Tuning a nanobody against a GNAT acetyltransferase domain

The target is an acetyltransferase (GNAT) domain-containing protein from Sphingobacterium psychroaquaticum: MQRKELQIEQVAAPVTWHLRLEVMYPGGSLRDVQLPDDFEGVHFGAYLENTLVGVISLFPDGKVAQFRKFAVKEYYQGQGIGRALLATVLTFCQTNGIEQLWCHARTTAEGFYEQIGMRRVGDLFYRGTLTYYRMEIDV

The starting binder is a nanobody of 113 residues: QVQLQESGGGLVQAGGSLRLSCAASGNISSLDFMGWYRQAPGKEREFVAAIFVGDLLLYADSVKGRFTISRDNAKNTVYLQMNSLKPEDTAVYYCASGFFRYWGQGTQVTVSS

Structure prediction before any mutation:
Amino acid sequence: MQRKELQIEQVAAPVTWHLRLEVMYPGGSLRDVQLPDDFEGVHFGAYLENTLVGVISLFPDGKVAQFRKFAVKEYYQGQGIGRALLATVLTFCQTNGIEQLWCHARTTAEGFYEQIGMRRVGDLFYRGTLTYYRMEIDV
Amino acid sequence: QVQLQESGGGLVQAGGSLRLSCAASGNISSLDFMGWYRQAPGKEREFVAAIFVGDLLLYADSVKGRFTISRDNAKNTVYLQMNSLKPEDTAVYYCASGFFRYWGQGTQVTVSS
């Protein structure tokens, strides 16, 4: 089987917006995917053969950071790209003195985050009809 | 529970080659990546290379073209072929899995000029 070499780079926030839209908010607009703090965040893009295939955005606050807008193009899912993006974020956290990484995960995605070592914290909560957990990992 | 065992470190002249091995045992069916990190004296631990499910590869820029990561699934072993070694590659090399959850003991690589 041919091995595929992934490239992961820190990118400007606008680089992430179209992929956020395509994967997370199909039929929406670019305004719907932009975050107020985008220009203060640290963003990563994953590329295969110069094609952007995944994104994740990190928002540090002291020794704690939240990631948001974690998305991999549907065609490329199941190939380890998401795990590679998270490994990159965790390495960034370690290098930059960040001691905890967290997110709000849909309850249906809890298993994925548990496999990478994140733990559920607190009770589930609702956003509309969807349920979420806060999930955390110590760095 | 996963156990990782590194081997293959040693002393080598600049320009030489080494092959590191990391054998995994335990509940390895739950692992979806294995990777190499290194730490030189007085420096922070840094990423070197990883292999993910589907044989997706990721390399640090400093080792691209010189190091090759590979996997033998029959032996549950990941290898790091290190060619064209430089003195700045001198470090303790650690095998890791489960992100930062499982670590091997480390193996010393020393590259002399």

Residues are numbered sequentially along each chain, not by an antibody scheme. All structures and binding outcomes here are computed, not measured.

The site has two parts. One is a strand near the target's N-terminus, where the nanobody's CDR2 lies alongside and its L57 forms backbone hydrogen bonds with target K4 and L6. The other is a neighboring helical surface that includes target R83, A87, L90 and I116. The binder covers this with F52 from CDR2 and F99 and F100 from CDR3, while D32 from CDR1 pairs with target R83. Each round mutates the best design so far, called the incumbent.

Round 1 tries F99Y in CDR3, where the phenylalanine rests against target R83, L86, A87, L90 and I116. The mutation yields a binder predicted to grip the target less firmly than the incumbent. The tyrosine hydrogen bonds to the backbone of R83 but loses contact with L86. In this mostly nonpolar spot, the new bond may not repay the cost of taking a hydroxyl out of water.

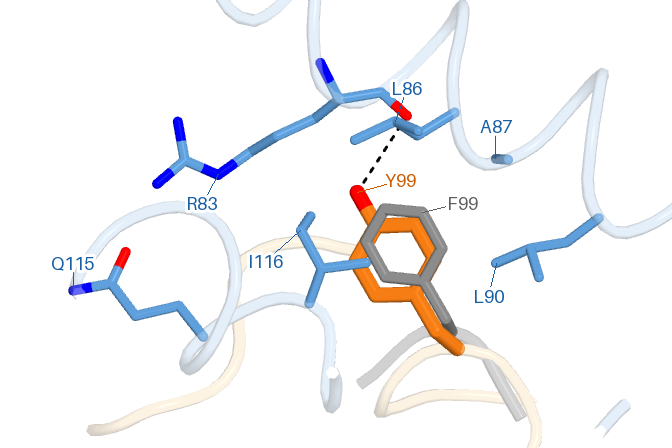
F99Y near target R83, A87, L90 and I116, with the old side chain in gray, the new one in orange and target residues in blue. Only one of the repeated predictions is pictured each time, with dashes for its possible hydrogen bonds; the text counts only contacts that most of the models share.

Round 2 makes D55E in CDR2, lengthening an aspartate that only grazes target M1, R3 and K4. Per the model, this probably does not alter affinity much, so the starting design stays. The glutamate lies against M1, forms a salt bridge with R3 and bonds to K4 backbone to backbone, while binder R71 gains a hydrogen bond to R3. These additions may be offset by the cost of ordering a longer side chain.

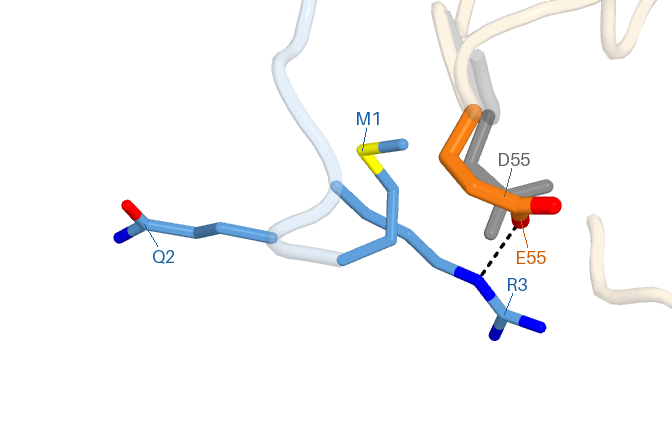
D55E beside target M1, Q2 and R3.

Round 3 tests D32G in CDR1, removing the side chain that forms a salt bridge with target R83. The predicted affinity trails the incumbent's. Glycine hardly reaches R83, and although binder Y37 gains a hydrogen bond to target T91 and binder F52 reaches target A87, these apparently do not make up for the charge pair.

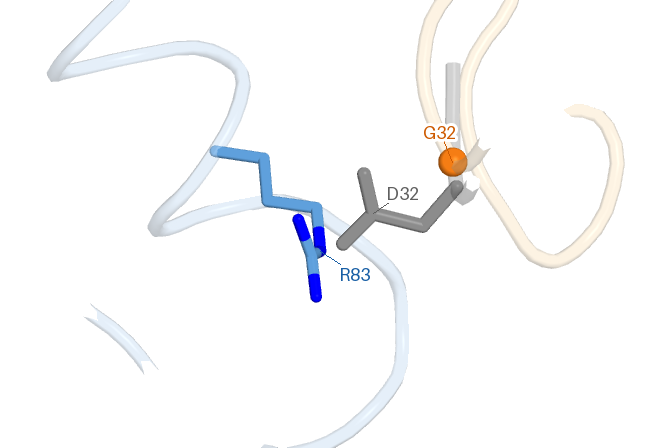
D32G beside target R83.

Round 4 brings F100L to CDR3, where the phenylalanine leans on target L90. What this variant does to predicted binding is improve it, and it becomes the incumbent. Leucine keeps L90 and adds Q94. Elsewhere, binder F33 meets target A87 and binder Y37 touches and hydrogen bonds to target T91, while F99 gives up target L86. The smaller hydrophobic side chain probably lets this face of the nanobody settle better against the helix.

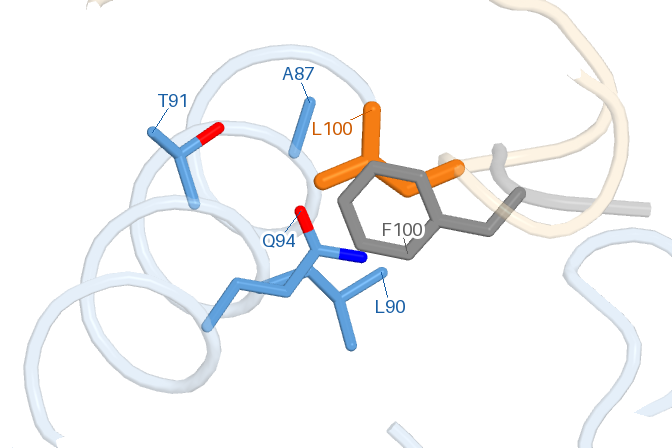
F100L with target A87, L90, T91 and Q94.

Round 5 tries R101S, replacing a CDR3 arginine that just brushes target Q115, I116 and G117. The resulting binder is expected to hold the target less firmly than the incumbent. Serine makes no lasting contact. With so little packing to lose, the missing positive charge is a possible cause.

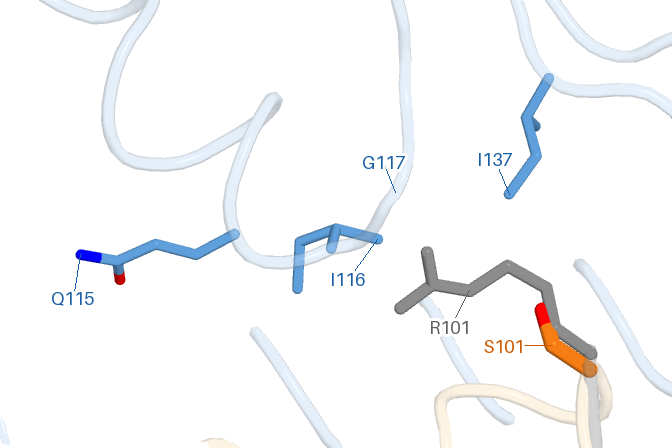
R101S with target Q115, I116, G117 and I137.

Round 6 makes F52I in CDR2, where the ring covers target R83, A84 and A87. According to the model, affinity probably stays about the same, and F52 is retained. Isoleucine keeps R83 and A84 and trades A87 for G80. Binder D61 gains a hydrogen bond to target Q7, while binder D55 slips off target R3. This patch seems to accept a branched hydrophobic group as readily as a ring.

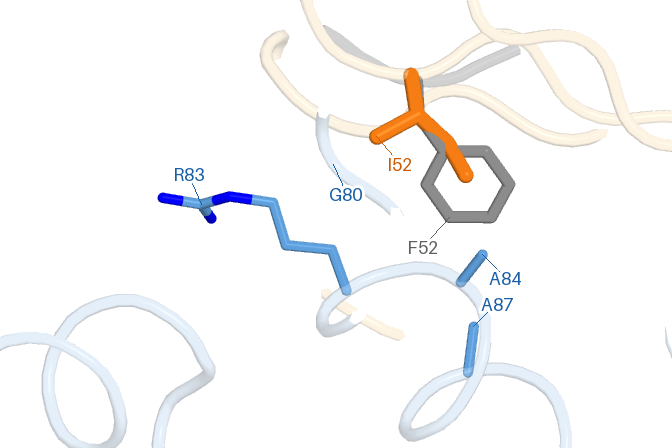
F52I with target G80, R83, A84 and A87.

Round 7 tests R101E, reversing the charge of the arginine at the fringe of target Q115, I116 and G117. The computed affinity falls far below the incumbent's. Like serine, glutamate finds no stable contact, so contacts do not explain the larger drop. The order of positive, then neutral, then negative suggests a longer-range electrostatic effect.

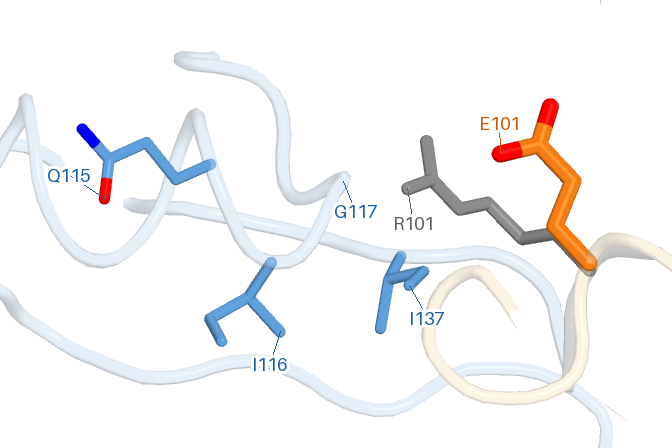
R101E with target Q115, I116, G117 and I137.

Round 8 combines F52W, Y59H and F99H. In the incumbent, F52 covers target R83, A84 and A87, Y59 touches target E5, and F99 sits against target R83, A87, L90 and I116. The effect on predicted binding is a large reduction. The variant cannot be placed on the target with confidence, so its contacts are unknown. Extra bulk at 52 or polarity at 99 could be responsible, but no mutation can be singled out.

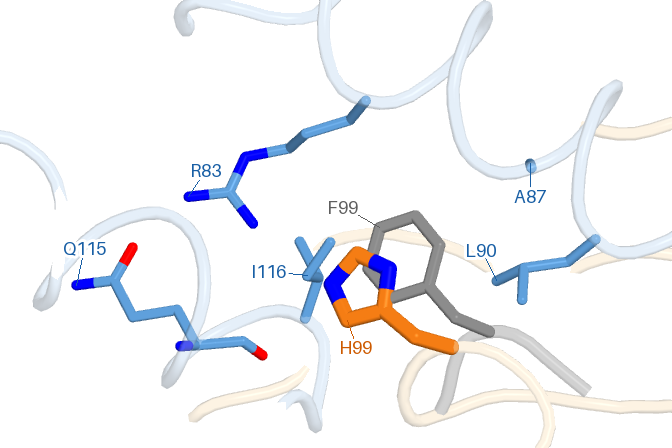
F99H with target R83, A87, L90, Q115 and I116.

Round 9 combines F52N, L58T and L100H. Binder F52 and L100 lie along the target helix, the first at R83, A84 and A87 and the second at L90 and Q94, while binder L58 touches target I8. Together the mutations yield a binder predicted to grip far less firmly than the incumbent. No reliable binding arrangement emerges. Each change swaps a hydrophobic side chain for a more polar one, which plausibly removes too much nonpolar surface at once.

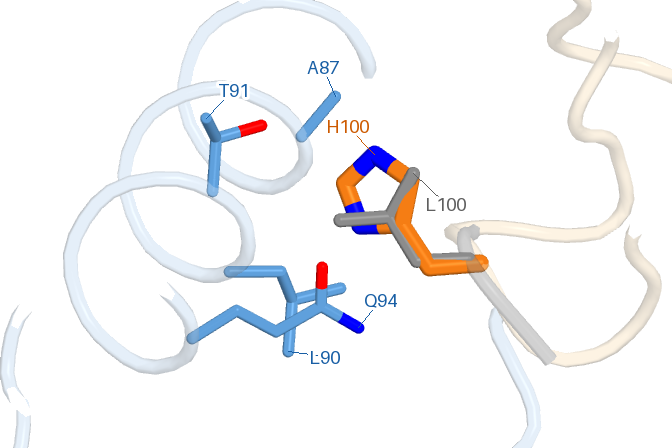
L100H, with the variant overlaid on the earlier design's pose, near target A87, L90, T91 and Q94.

Round 10 changes a stretch of CDR2 with D55S, L56Q and L57M. Binder D55 and L57 touch target R3, L57 pairs with the backbone of K4 and L6, and L56 nestles among target K4, L6, G80 and I81. Per the model, the set probably lowers affinity sharply. The complex is too uncertain to read contacts from. Polar glutamine between target L6 and I81 is a reasonable suspect, though the round does not isolate it.

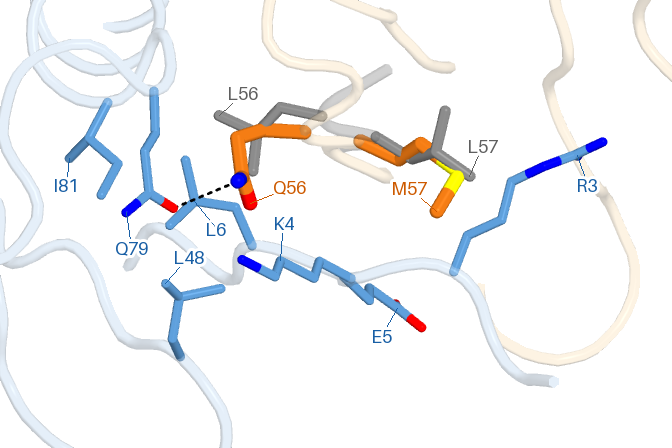
L56Q and L57M with target R3, K4, E5, L6 and I81.

Round 11 combines V53I, L57V and F99Y. Binder V53 skims target Q79 and G80, L57 touches target R3 while pairing with the strand, and F99 contacts target R83, A87, L90 and I116. The predicted affinity far exceeds the incumbent's, and all three mutations are carried forward.

I53 still only skims its neighbors, V57 keeps the backbone bonds and adds target E5, and Y99 loses L90. Valine favors strand conformations, which makes L57V an appealing explanation, but the credit belongs to the set. F99Y alone lost in round 1, so it may be a passenger here, or it may behave differently next to L100.

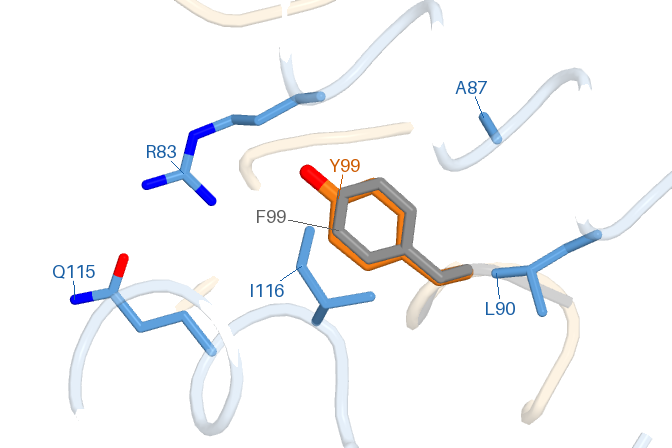
F99Y with target R83, A87, L90, Q115 and I116.

Round 12 tries V57A, trimming the valine that lies against target R3 and E5. What this does to modelled binding is reduce it. Alanine preserves the backbone bonds and the R3 contact but loses E5. The side chain therefore seems to matter too, through packing, strand preference or both.

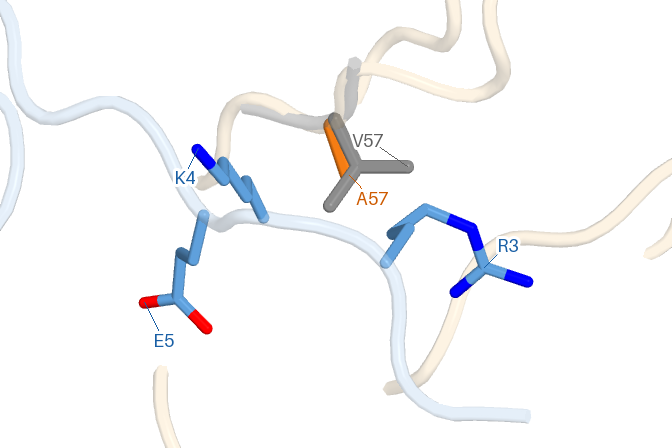
V57A beside target R3, K4 and E5.

Round 13 combines D55W, Y59N and G98T. In this incumbent, D55 shares a backbone hydrogen bond with target K4, Y59 rests on target E5, and G98 in CDR3 grazes target I116. The result is a binder expected to hold on far less firmly. W55 keeps the backbone bond and touches target M1, N59 hydrogen bonds to E5, T98 has no persistent contact, and binder L100 loses target T91. Giving up the ring at 59 or crowding the loop at 98 could be costly, but the effects cannot be separated.

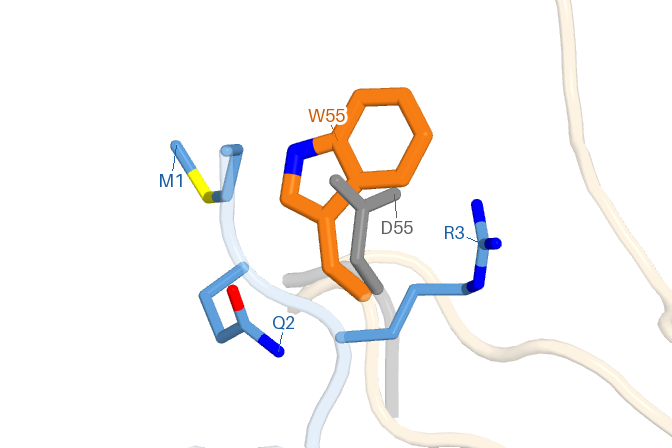
D55W beside target M1, Q2 and R3.

Round 14 makes R101K, again changing the arginine that lightly touches target Q115, I116 and G117. The model suggests affinity is essentially unchanged, and arginine stays. Lysine has no steady contact, just like serine and glutamate, yet it avoids their penalty. That supports the inference that positive charge is what counts here.

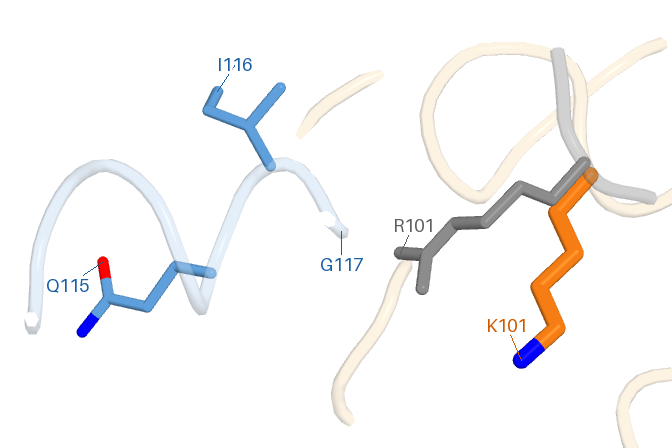
R101K with target Q115, I116 and G117.

Round 15 tests F33I in CDR1, where the ring meets target A87. The affinity computed for it trails the incumbent's by a wide margin. Isoleucine no longer holds contact with the target. That seems a small loss for such a large effect, so the ring may also brace the neighboring binder loops.

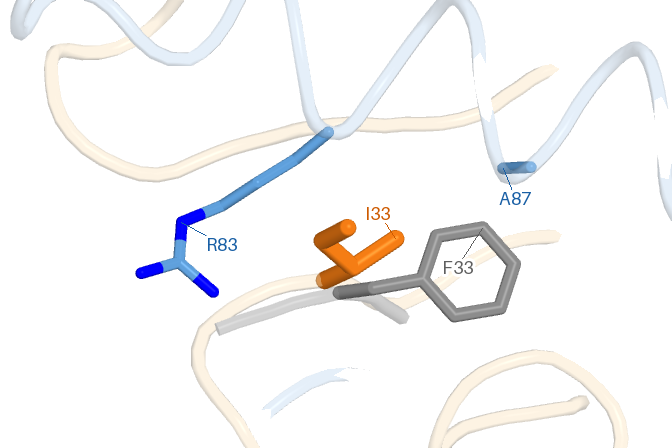
F33I with target R83 and A87.

Round 16 tries V57P, at the valine that touches target R3 and E5 and pairs with the backbone of K4 and L6. The effect on predicted binding is a steep decline. Proline only brushes R3 and L6, and the backbone bonds are gone. Binder L56 loses target K4 and Y59 loses target E5, though L58 picks up target L6. Proline has no amide hydrogen to donate and fits strands poorly, so it probably breaks the pairing.

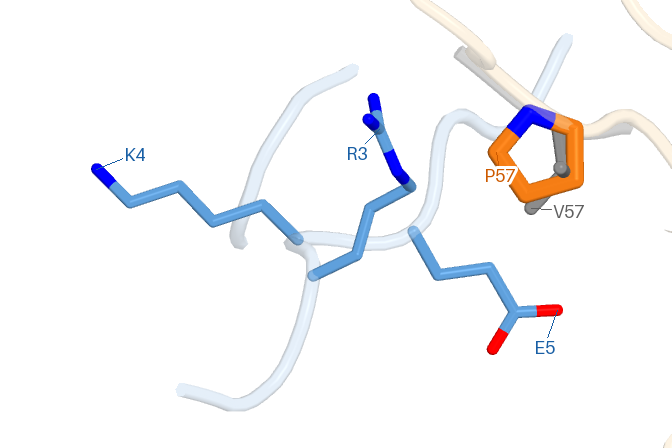
V57P beside target R3, K4 and E5.

Round 17 makes G54K in CDR2, at a glycine with no regular target contact. This yields a binder predicted to grip more firmly than the incumbent, and the mutation is kept. The lysine itself only grazes target G78 and Q79, but its neighbor I53 now settles against target Q79, G80 and R83. The benefit may be indirect, with the replacement of a flexible glycine favoring a loop shape that seats I53.

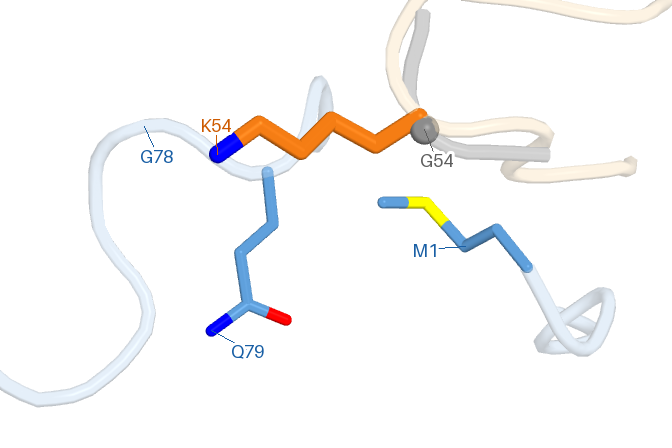
G54K with target M1, G78 and Q79.

The best design overall carries V53I, G54K, L57V, F99Y and F100L. It is predicted to bind far better than the start, with a confidently modelled interface.

Its sequence is: QVQLQESGGGLVQAGGSLRLSCAASGNISSLDFMGWYRQAPGKEREFVAAIFIKDLVLYADSVKGRFTISRDNAKNTVYLQMNSLKPEDTAVYYCASGYLRYWGQGTQVTVSS

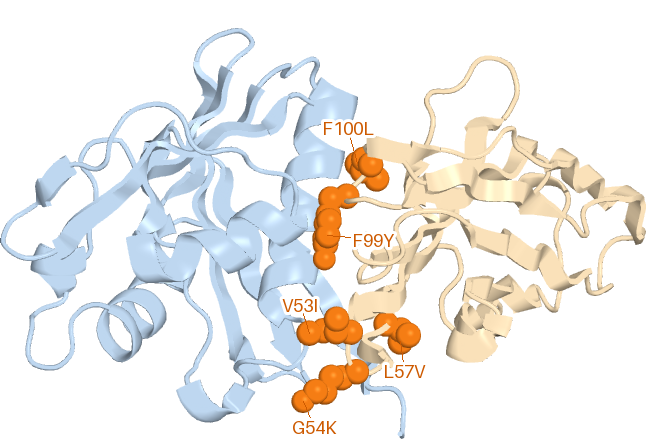
The final complex, with the target in pale blue, the binder in pale orange and side chains that differ from the start as orange spheres.

Along the target's strand, the predictions favor an intact backbone pairing between binder position 57 and target K4 and L6, with valine preferred to alanine and strongly preferred to proline. Binder L56, L58 and Y59 pack around that pairing. Every set of mutations that made one of them more polar fared badly, although none was tested alone. Nearby, lysine at 54 appears to help I53 reach the target.

On the helical surface, the predictions favor aspartate at binder position 32 to pair with target R83, phenylalanine at 33, and a hydrophobic side chain such as phenylalanine or isoleucine at 52. In CDR3 they favor phenylalanine or, in the final context, tyrosine at 99, leucine over phenylalanine at 100, and a positive charge at 101. The changes to avoid are proline in the paired strand, loss of the salt bridge at 32 or the ring at 33, an acidic residue at 101, and several polar substitutions at once across the hydrophobic contacts.